# Side-chain changes in an antibody Fv directed at a Chlorobium RelE/ParE toxin

The target is a RelE/ParE family toxin from a type II toxin-antitoxin system of Chlorobium, possibly one domain of the full protein.

Target sequence: MKYRIVSLAAEDLAGAVNYYEAQRAGLGSDFLDEFEASLDRICQCPDAWREVSHNHRRHLFRRFPYAVLYYNDGNEIIVSGVMNLRMDPEKQRQRIERM

The site combines an exposed N-terminal strand with the faces of two helices. The binder is an antibody Fv.

Starting design: VH: QVQLVQSGAEVKKPGSSVKVSCKASGGDFSIYKYGWVRQAPGQGLEWVGSVFPLLNYTNYARKFQGRVTITADKSSNIAYMELTSLRFEDTAVYYCARALLEISSGGYYQYYAALDVWGQGTTVTVSS VL: QSALTQPPSASGSPGQSVTISCTGTYNNIGRRNSVSWYQQHAGKVPKLMIFEVSERPSGVPDRFSGSKSGNTASLTVSGLQAEDEADYYCSSGSVFKGTYVFGGGTKLTVL

Predicted complex (target, then binder):
């Protein structure tokens, strides 16, 4: 299954990588490993992960309080966000509603 | 019509440093990933390191960790690779290359690892 | 020691098919789709021939094909022509981390 990433999701990823690398050398790399692993699992089984709204789903990271937000547009997986799960629950809900 | 144009050949003494530039023309510099690959005379391709300007993230081959610094200047669209404490075995052609990125309408990106655009190479000779 | 093992040479006559192998590990070949092949003529820069195991960039002839089985990727050149004489390198890389490993290269000779 092919995927594409919206520019906002690429910005989310950049923010998270820089944040964790600033906390400890190498954590940004670990975050990218998790992101790549999440994409692989989403593309293998697009419908296996938790639905957060109609046709929109999330895939949780194992080591970081983050999730990949995505949907299937019929031809490919669209990664719409890389969301921090520790942010204000109202902001999380707003982000999901914008999907 | 994307081109990567590298700085000219350099002759250096052991123990010195070299800084190679790679200017990208066309397109948005920051959204692409750039890799540095070298080739010693008669030898194969060897990855040195990469920079991803969008992520503000660099990664280096373990062999070069501590001697290499890779940077990107978004304002000038130039990537740089600096290698310090040069040795005779660092004599090689140094390539910069840009990873394949497919952009669809609406700002959708498909990233690949594959290096599809290569600079002309910069010959670095380390001799006494 | 290259992280990916290729035969140092391969040969074939015009019109024949030649397959070049690239053997790695589960982590760098078996579980990944980010396997690429590069062609390099003497004195020239490398050219991307295959990406994502089996995809061809625009302008690459369809007589170049790629595949993978287990931890071994393969490049097949069918209908061999004189201009195919070059060095061929496989690689595996990460999409976002920007890490790469290359095979040691295979010199393809057209007899």

Binder residues carry H: or L: for the heavy or light chain, and target residues have no prefix. Numbering is sequential along each chain. All structures and binding outcomes here come from a computational model rather than from measurement.

## Step 1. H:Gly107 to Pro and L:Phe96 to Leu

H:Gly107 forms a backbone hydrogen bond with Ser7. L:Phe96 rests against Ile5, Leu13, Phe35 and Glu36, and its backbone bonds to Glu36. Applied to this binder, the pair is predicted to be detrimental to binding, so the starting design remains the running best.

Proline keeps the Ser7 bond. Leucine reaches Leu32 but loses Ile5, Leu13 and the Glu36 bond, suggesting poorer filling of this hydrophobic patch, although neither change is isolated.

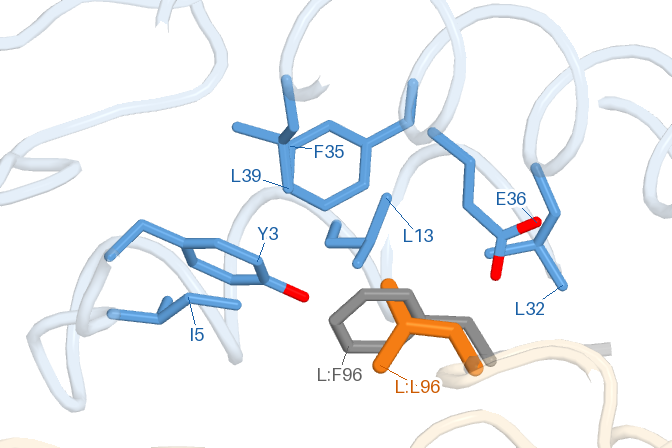
L:Phe96 to Leu near Ile5, Leu13, Leu32 and Phe35, with the old side chain gray, the new one orange and target residues blue. These views use one predicted model apiece and draw its polar contacts as dashes; only those that persist from model to model count as bonds in the text.

## Step 2. H:Leu54 to Ala and H:Tyr111 to Arg

H:Leu54 grazes Ala10 and Ala14, as H:Tyr111 does Tyr3 and Ile5. Of the running best and this variant, the better predicted binder is the running best, by a wide margin.

The variant cannot be placed reliably, so contacts offer no explanation. Either trimming a nonpolar side chain or bringing charge near Ile5 could be costly.

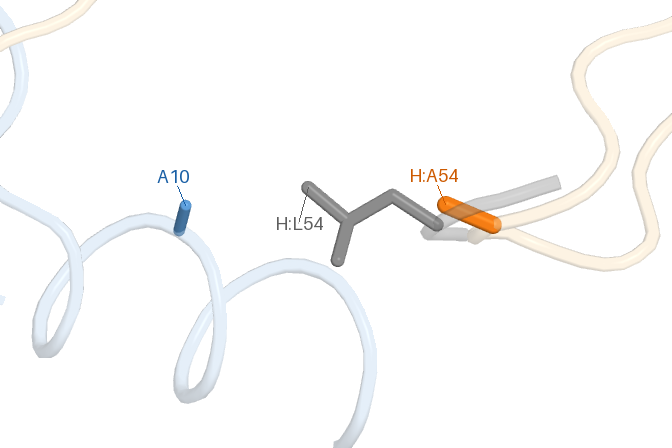
H:Leu54 to Ala beside Ala10.

## Step 3. H:Gln110 to Arg

H:Gln110 hydrogen-bonds to the backbone of Tyr3. In the computational screen, this change is predicted to strengthen binding, and it is carried forward.

Arginine retains that bond, lies along Lys2 and Arg4, and forms a salt bridge with Glu76. These additions apparently outweigh repulsion from its two positive neighbors.

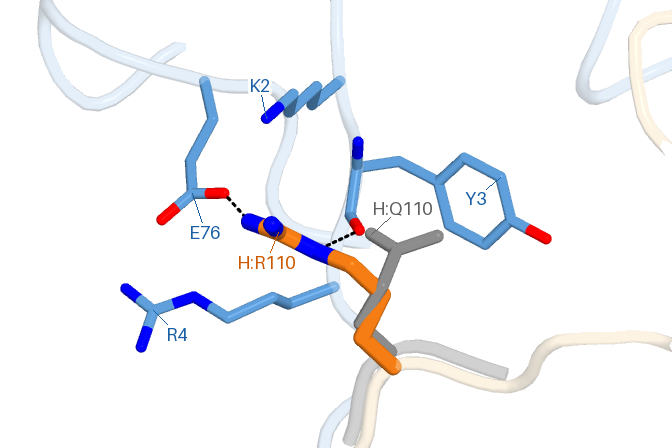
H:Gln110 to Arg with Lys2, Tyr3, Arg4 and Glu76.

## Step 4. H:Tyr108 to Trp and L:Phe96 to Asn

H:Tyr108 covers Arg4, Val6 and Ile78, while L:Phe96 occupies the patch around Ile5, Leu13 and Phe35. With these changes, the binder is expected to end up binding far worse, and both are dropped.

No dependable bound structure emerges. A small polar amide seems ill suited to the patch, but the bulkier tryptophan may also contribute.

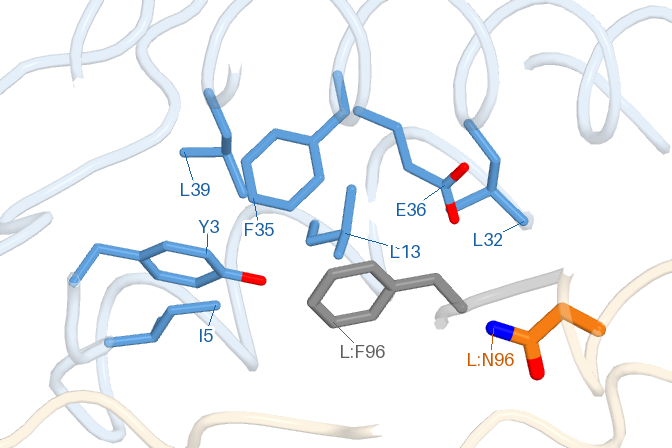
L:Phe96 to Asn, overlaid on the earlier design's pose, near Ile5, Leu13 and Phe35.

## Step 5. L:Phe96 to Tyr

This change adds one hydroxyl to the ring that contacts Ile5, Leu13, Phe35 and Glu36. In the model, it weakens binding to the target, so phenylalanine stays.

Tyrosine keeps most contacts but loses Ile5, which H:Tyr111 now meets. The largely nonpolar patch probably accommodates a hydroxyl poorly, since burying one costs its hydrogen bonds to water.

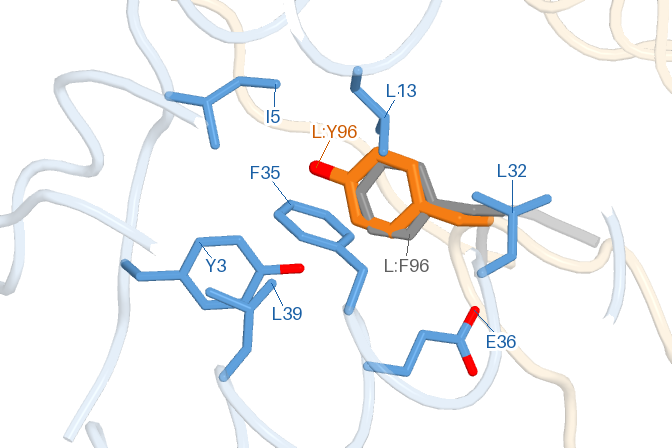
L:Phe96 to Tyr among Ile5, Leu13, Phe35 and Glu36.

## Step 6. H:Tyr57 to Trp and H:Tyr108 to Glu

H:Tyr57 touches Ser29 and Leu32 and hydrogen-bonds to Ser29. H:Tyr108 lies over Arg4, Val6 and Ile78. In this variant, predicted recognition of the target is improved over the running best, and both changes are kept.

Tryptophan gives up the hydrogen bond but spans both helices, adding Val17, Glu21 and Gly28. Glutamate trades Val6 and Ile78 for a salt bridge with Arg4. Elsewhere, H:Leu55 leaves Leu32 and gains a backbone bond to Asn18, L:Phe96 reaches Tyr3, and the bonds from H:Gly107 to Ser7 and L:Lys97 to Ser29 disappear. Broader packing, charge pairing or both may explain the gain.

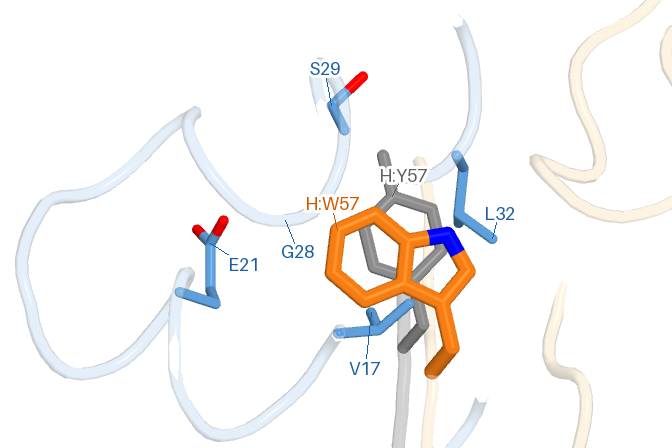
H:Tyr57 to Trp with Val17, Glu21, Gly28, Ser29 and Leu32.

## Step 7. H:Leu55 to Thr and L:Phe96 to Met

H:Leu55 sits against Leu13 and Ala14, its backbone bonded to Asn18. L:Phe96 now contacts Tyr3, Ile5, Phe35, Glu36 and Leu39. Applied together, the changes are predicted to be highly detrimental, and neither is retained.

The binding arrangement is uncertain. Shorter, more polar threonine and flexible methionine may weaken two hydrophobic contacts at once.

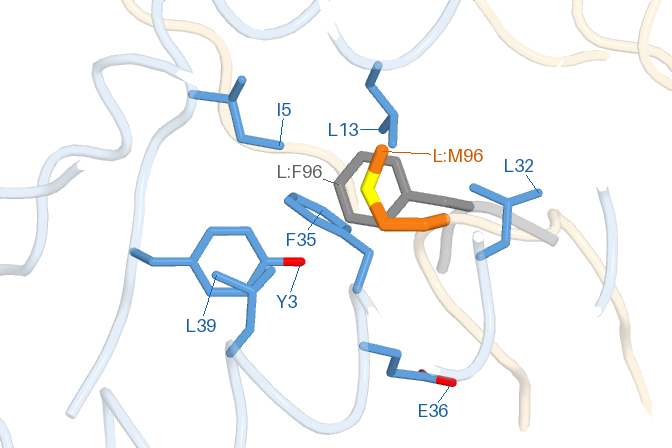
L:Phe96 to Met near Tyr3, Ile5, Phe35 and Leu39.

## Step 8. H:Tyr111 to Phe

H:Tyr111 makes only glancing contact with Tyr3. Between the running best and this variant, the better computed binder is the variant, which becomes the new running best.

Without its hydroxyl, the ring settles against Ile5. As in step 5, the surroundings of Ile5 appear to prefer a wholly nonpolar ring.

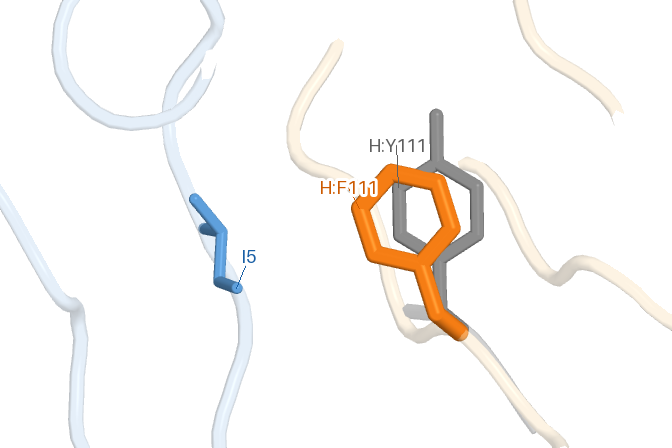
H:Tyr111 to Phe beside Ile5.

## Step 9. H:Ser104 to Leu and L:Ser94 to Asp

H:Ser104 touches and hydrogen-bonds to Arg4, while L:Ser94 just reaches Glu36. The screen predicts that the pair greatly weakens binding, so both serines remain.

There is no trustworthy structure to inspect. Leucine might crowd Arg4, or aspartate might repel Glu36.

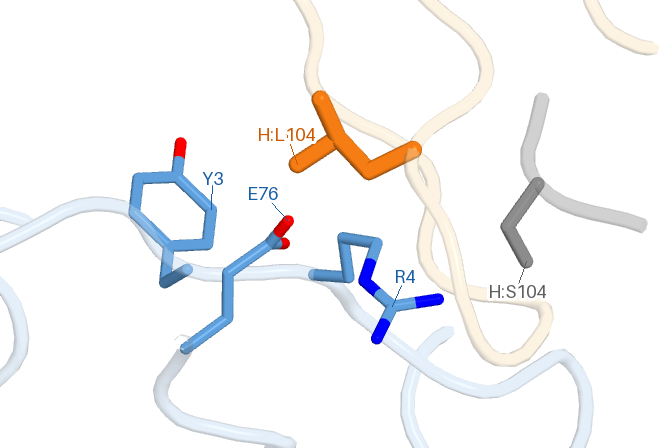
H:Ser104 to Leu, overlaid on the earlier design's pose, with Tyr3, Arg4 and Glu76.

## Step 10. H:Arg110 to Tyr

In the running best, H:Arg110 contacts only Tyr3. With tyrosine, the modelled binder ends up binding worse, and arginine is kept.

The ring touches both Lys2 and Tyr3, so lost packing does not explain the result. Positive charge near Glu76 may matter, although the salt bridge from step 3 is no longer seen.

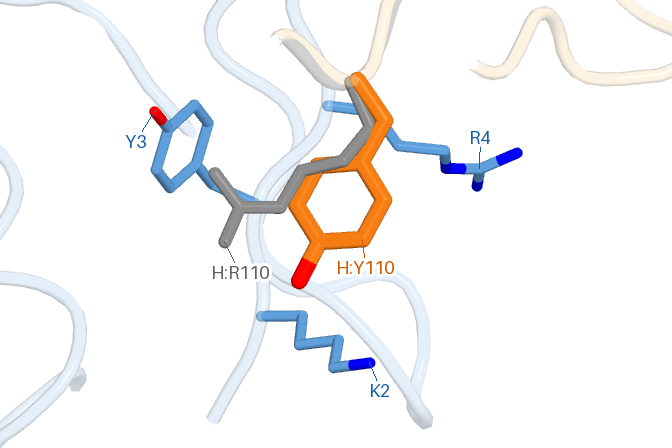
H:Arg110 to Tyr with Lys2, Tyr3 and Arg4.

## Step 11. H:Ser104 to Asn and H:Arg110 to Tyr

H:Ser104 bonds to Arg4, and H:Arg110 leans on Tyr3. Changing both weakens predicted binding, leaving the running best in place.

Asparagine only brushes Arg4 and Glu76, while tyrosine lies along Lys2, Tyr3 and Arg4. H:Glu108 loses its salt bridge and meets Ile78, and H:Glu102 pairs with Lys2 and Arg4. Because the tyrosine is unfavorable alone, asparagine need not be responsible.

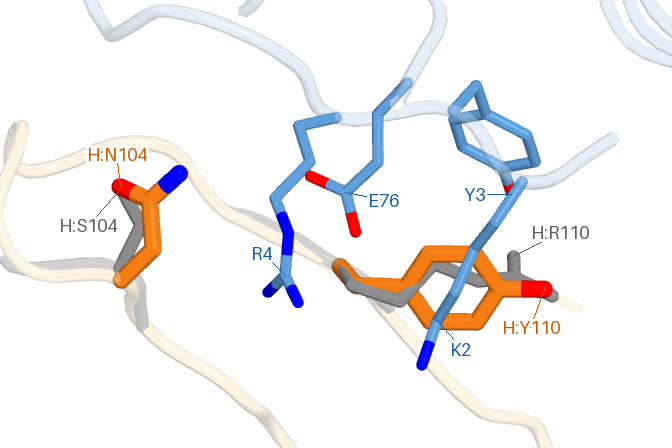
H:Arg110 to Tyr and H:Ser104 to Asn with Lys2, Tyr3, Arg4 and Glu76.

## Step 12. H:Tyr109 to Asn

H:Tyr109 pairs backbone to backbone with Ile5 and rests against Ser7. In this variant, predicted recognition is about equal to that of the running best, which is retained.

The backbone bond survives and the Ser7 contact goes. H:Arg110 gains Arg4, while L:Phe96 loses Leu39. The main chain probably supplies what matters at this position.

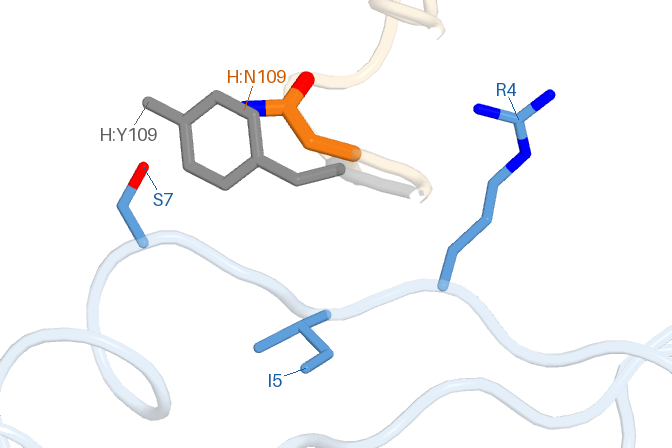
H:Tyr109 to Asn with Arg4, Ile5 and Ser7.

## Step 13. H:Tyr109 to Arg

The same tyrosine, bonded to Ile5 and touching Ser7, now gives way to a long, charged residue. The change is predicted to be neutral for binding and is not adopted.

Again only the backbone bond persists, consistent with a position tolerant of different side chains. Elsewhere, the L:Val95 backbone bonds to Glu36, and H:Glu108 loses contact with Val6.

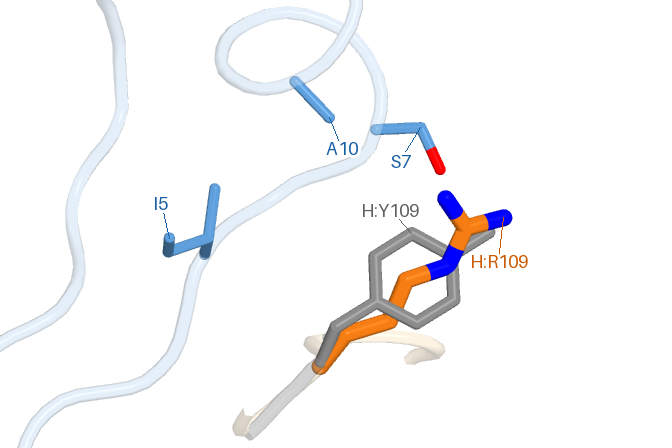
H:Tyr109 to Arg with Ile5, Ser7 and Ala10.

## Step 14. H:Ser104 to Gly

This change removes the side chain of the serine that bonds to Arg4. Of the running best and the variant, neither is the clearly better predicted binder, so serine stays.

Glycine hardly contacts Arg4. H:Glu108 loses Val6 and its salt bridge, but H:Glu102 pairs with Arg4 instead, which may compensate.

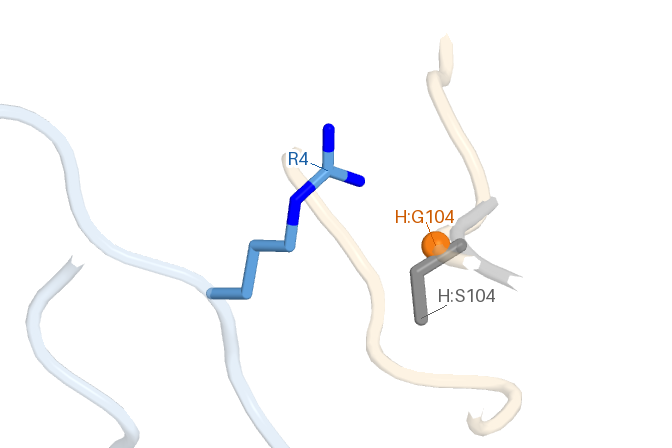
H:Ser104 to Gly beside Arg4.

## Step 15. H:Arg110 to Tyr and L:Phe96 to Gly

H:Arg110 touches Tyr3, and L:Phe96 nestles among Tyr3, Ile5, Leu13, Phe35, Glu36 and Leu39. In the screen, the pair is predicted to weaken binding severely and is discarded.

The model finds no reliable placement. The tyrosine alone costs less, so the further loss likely comes from removing the phenylalanine ring from its patch.

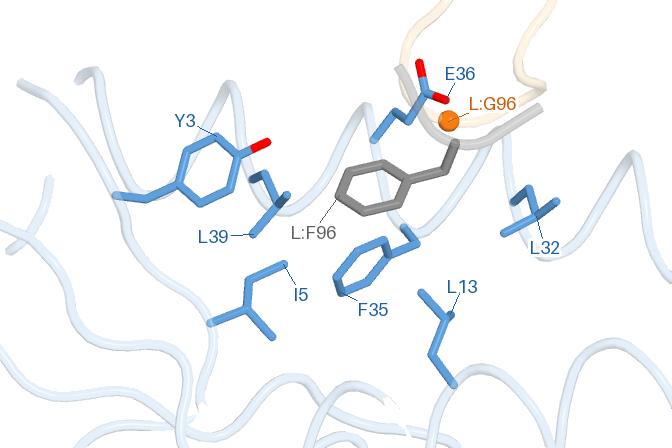
L:Phe96 to Gly, overlaid on the earlier design's pose, near Ile5, Leu13, Phe35 and Leu39.

## Step 16. H:Leu54 to Asp

H:Leu54 rests against Ala10. With aspartate there, the binder is expected to bind worse, and leucine is retained.

Aspartate leaves Ala10 and merely skims Ala14. L:Lys97 gains a bond to Ser29 but loses its backbone bond to Glu36, and H:Glu108 loses Val6. The likely difficulty is that two alanines offer a carboxylate no polar partner.

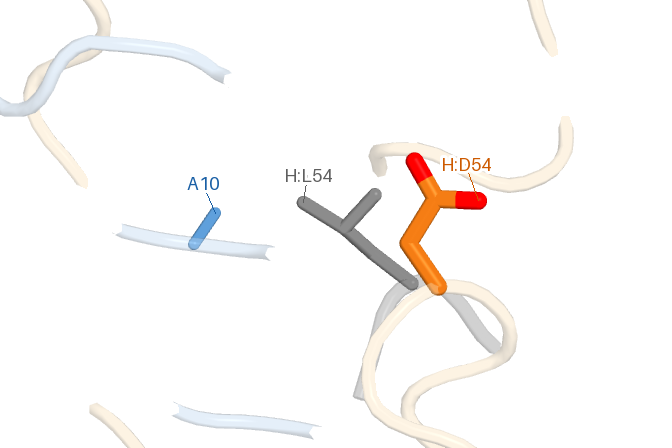
H:Leu54 to Asp beside Ala10.

## The resulting design

The overall best combines H:Tyr57 to Trp, H:Tyr108 to Glu, H:Gln110 to Arg and H:Tyr111 to Phe. It is predicted to bind far better than the start, with a confidently modelled interface.

Final design: VH: QVQLVQSGAEVKKPGSSVKVSCKASGGDFSIYKYGWVRQAPGQGLEWVGSVFPLLNWTNYARKFQGRVTITADKSSNIAYMELTSLRFEDTAVYYCARALLEISSGGEYRFYAALDVWGQGTTVTVSS VL: QSALTQPPSASGSPGQSVTISCTGTYNNIGRRNSVSWYQQHAGKVPKLMIFEVSERPSGVPDRFSGSKSGNTASLTVSGLQAEDEADYYCSSGSVFKGTYVFGGGTKLTVL

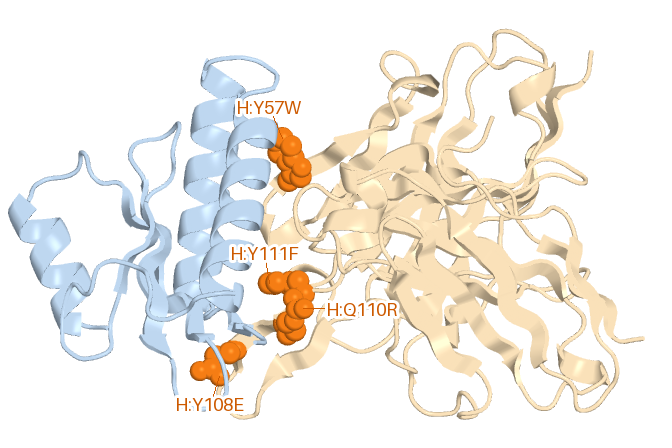
The whole final complex, with the target pale blue, the binder pale orange and side chains that differ from the start as orange spheres.

## What the target wants from a binder

The predictions favor nonpolar aromatic rings around Ile5, namely H:Phe111 and L:Phe96, the latter also reaching Leu13, Phe35 and Leu39. Tyrosine is poorer at both. Every variant replacing L:Phe96 fares worse, though only tyrosine is tested alone.

On the helices, they favor hydrophobic H:Leu54 and H:Leu55, with L:Lys97, never varied, pairing with Asp33. A broad ring at H:Trp57 and an acid facing Arg4 at H:Glu108 are supported as a pair. Along the strand, H:Arg110 is preferred to glutamine or tyrosine. H:Tyr109 tolerates asparagine or arginine, both of which keep its backbone bond, and H:Ser104 tolerates glycine.

The predictions argue against shrinking L:Phe96, adding hydroxyls beside Ile5, or placing an acid against Ala10 and Ala14.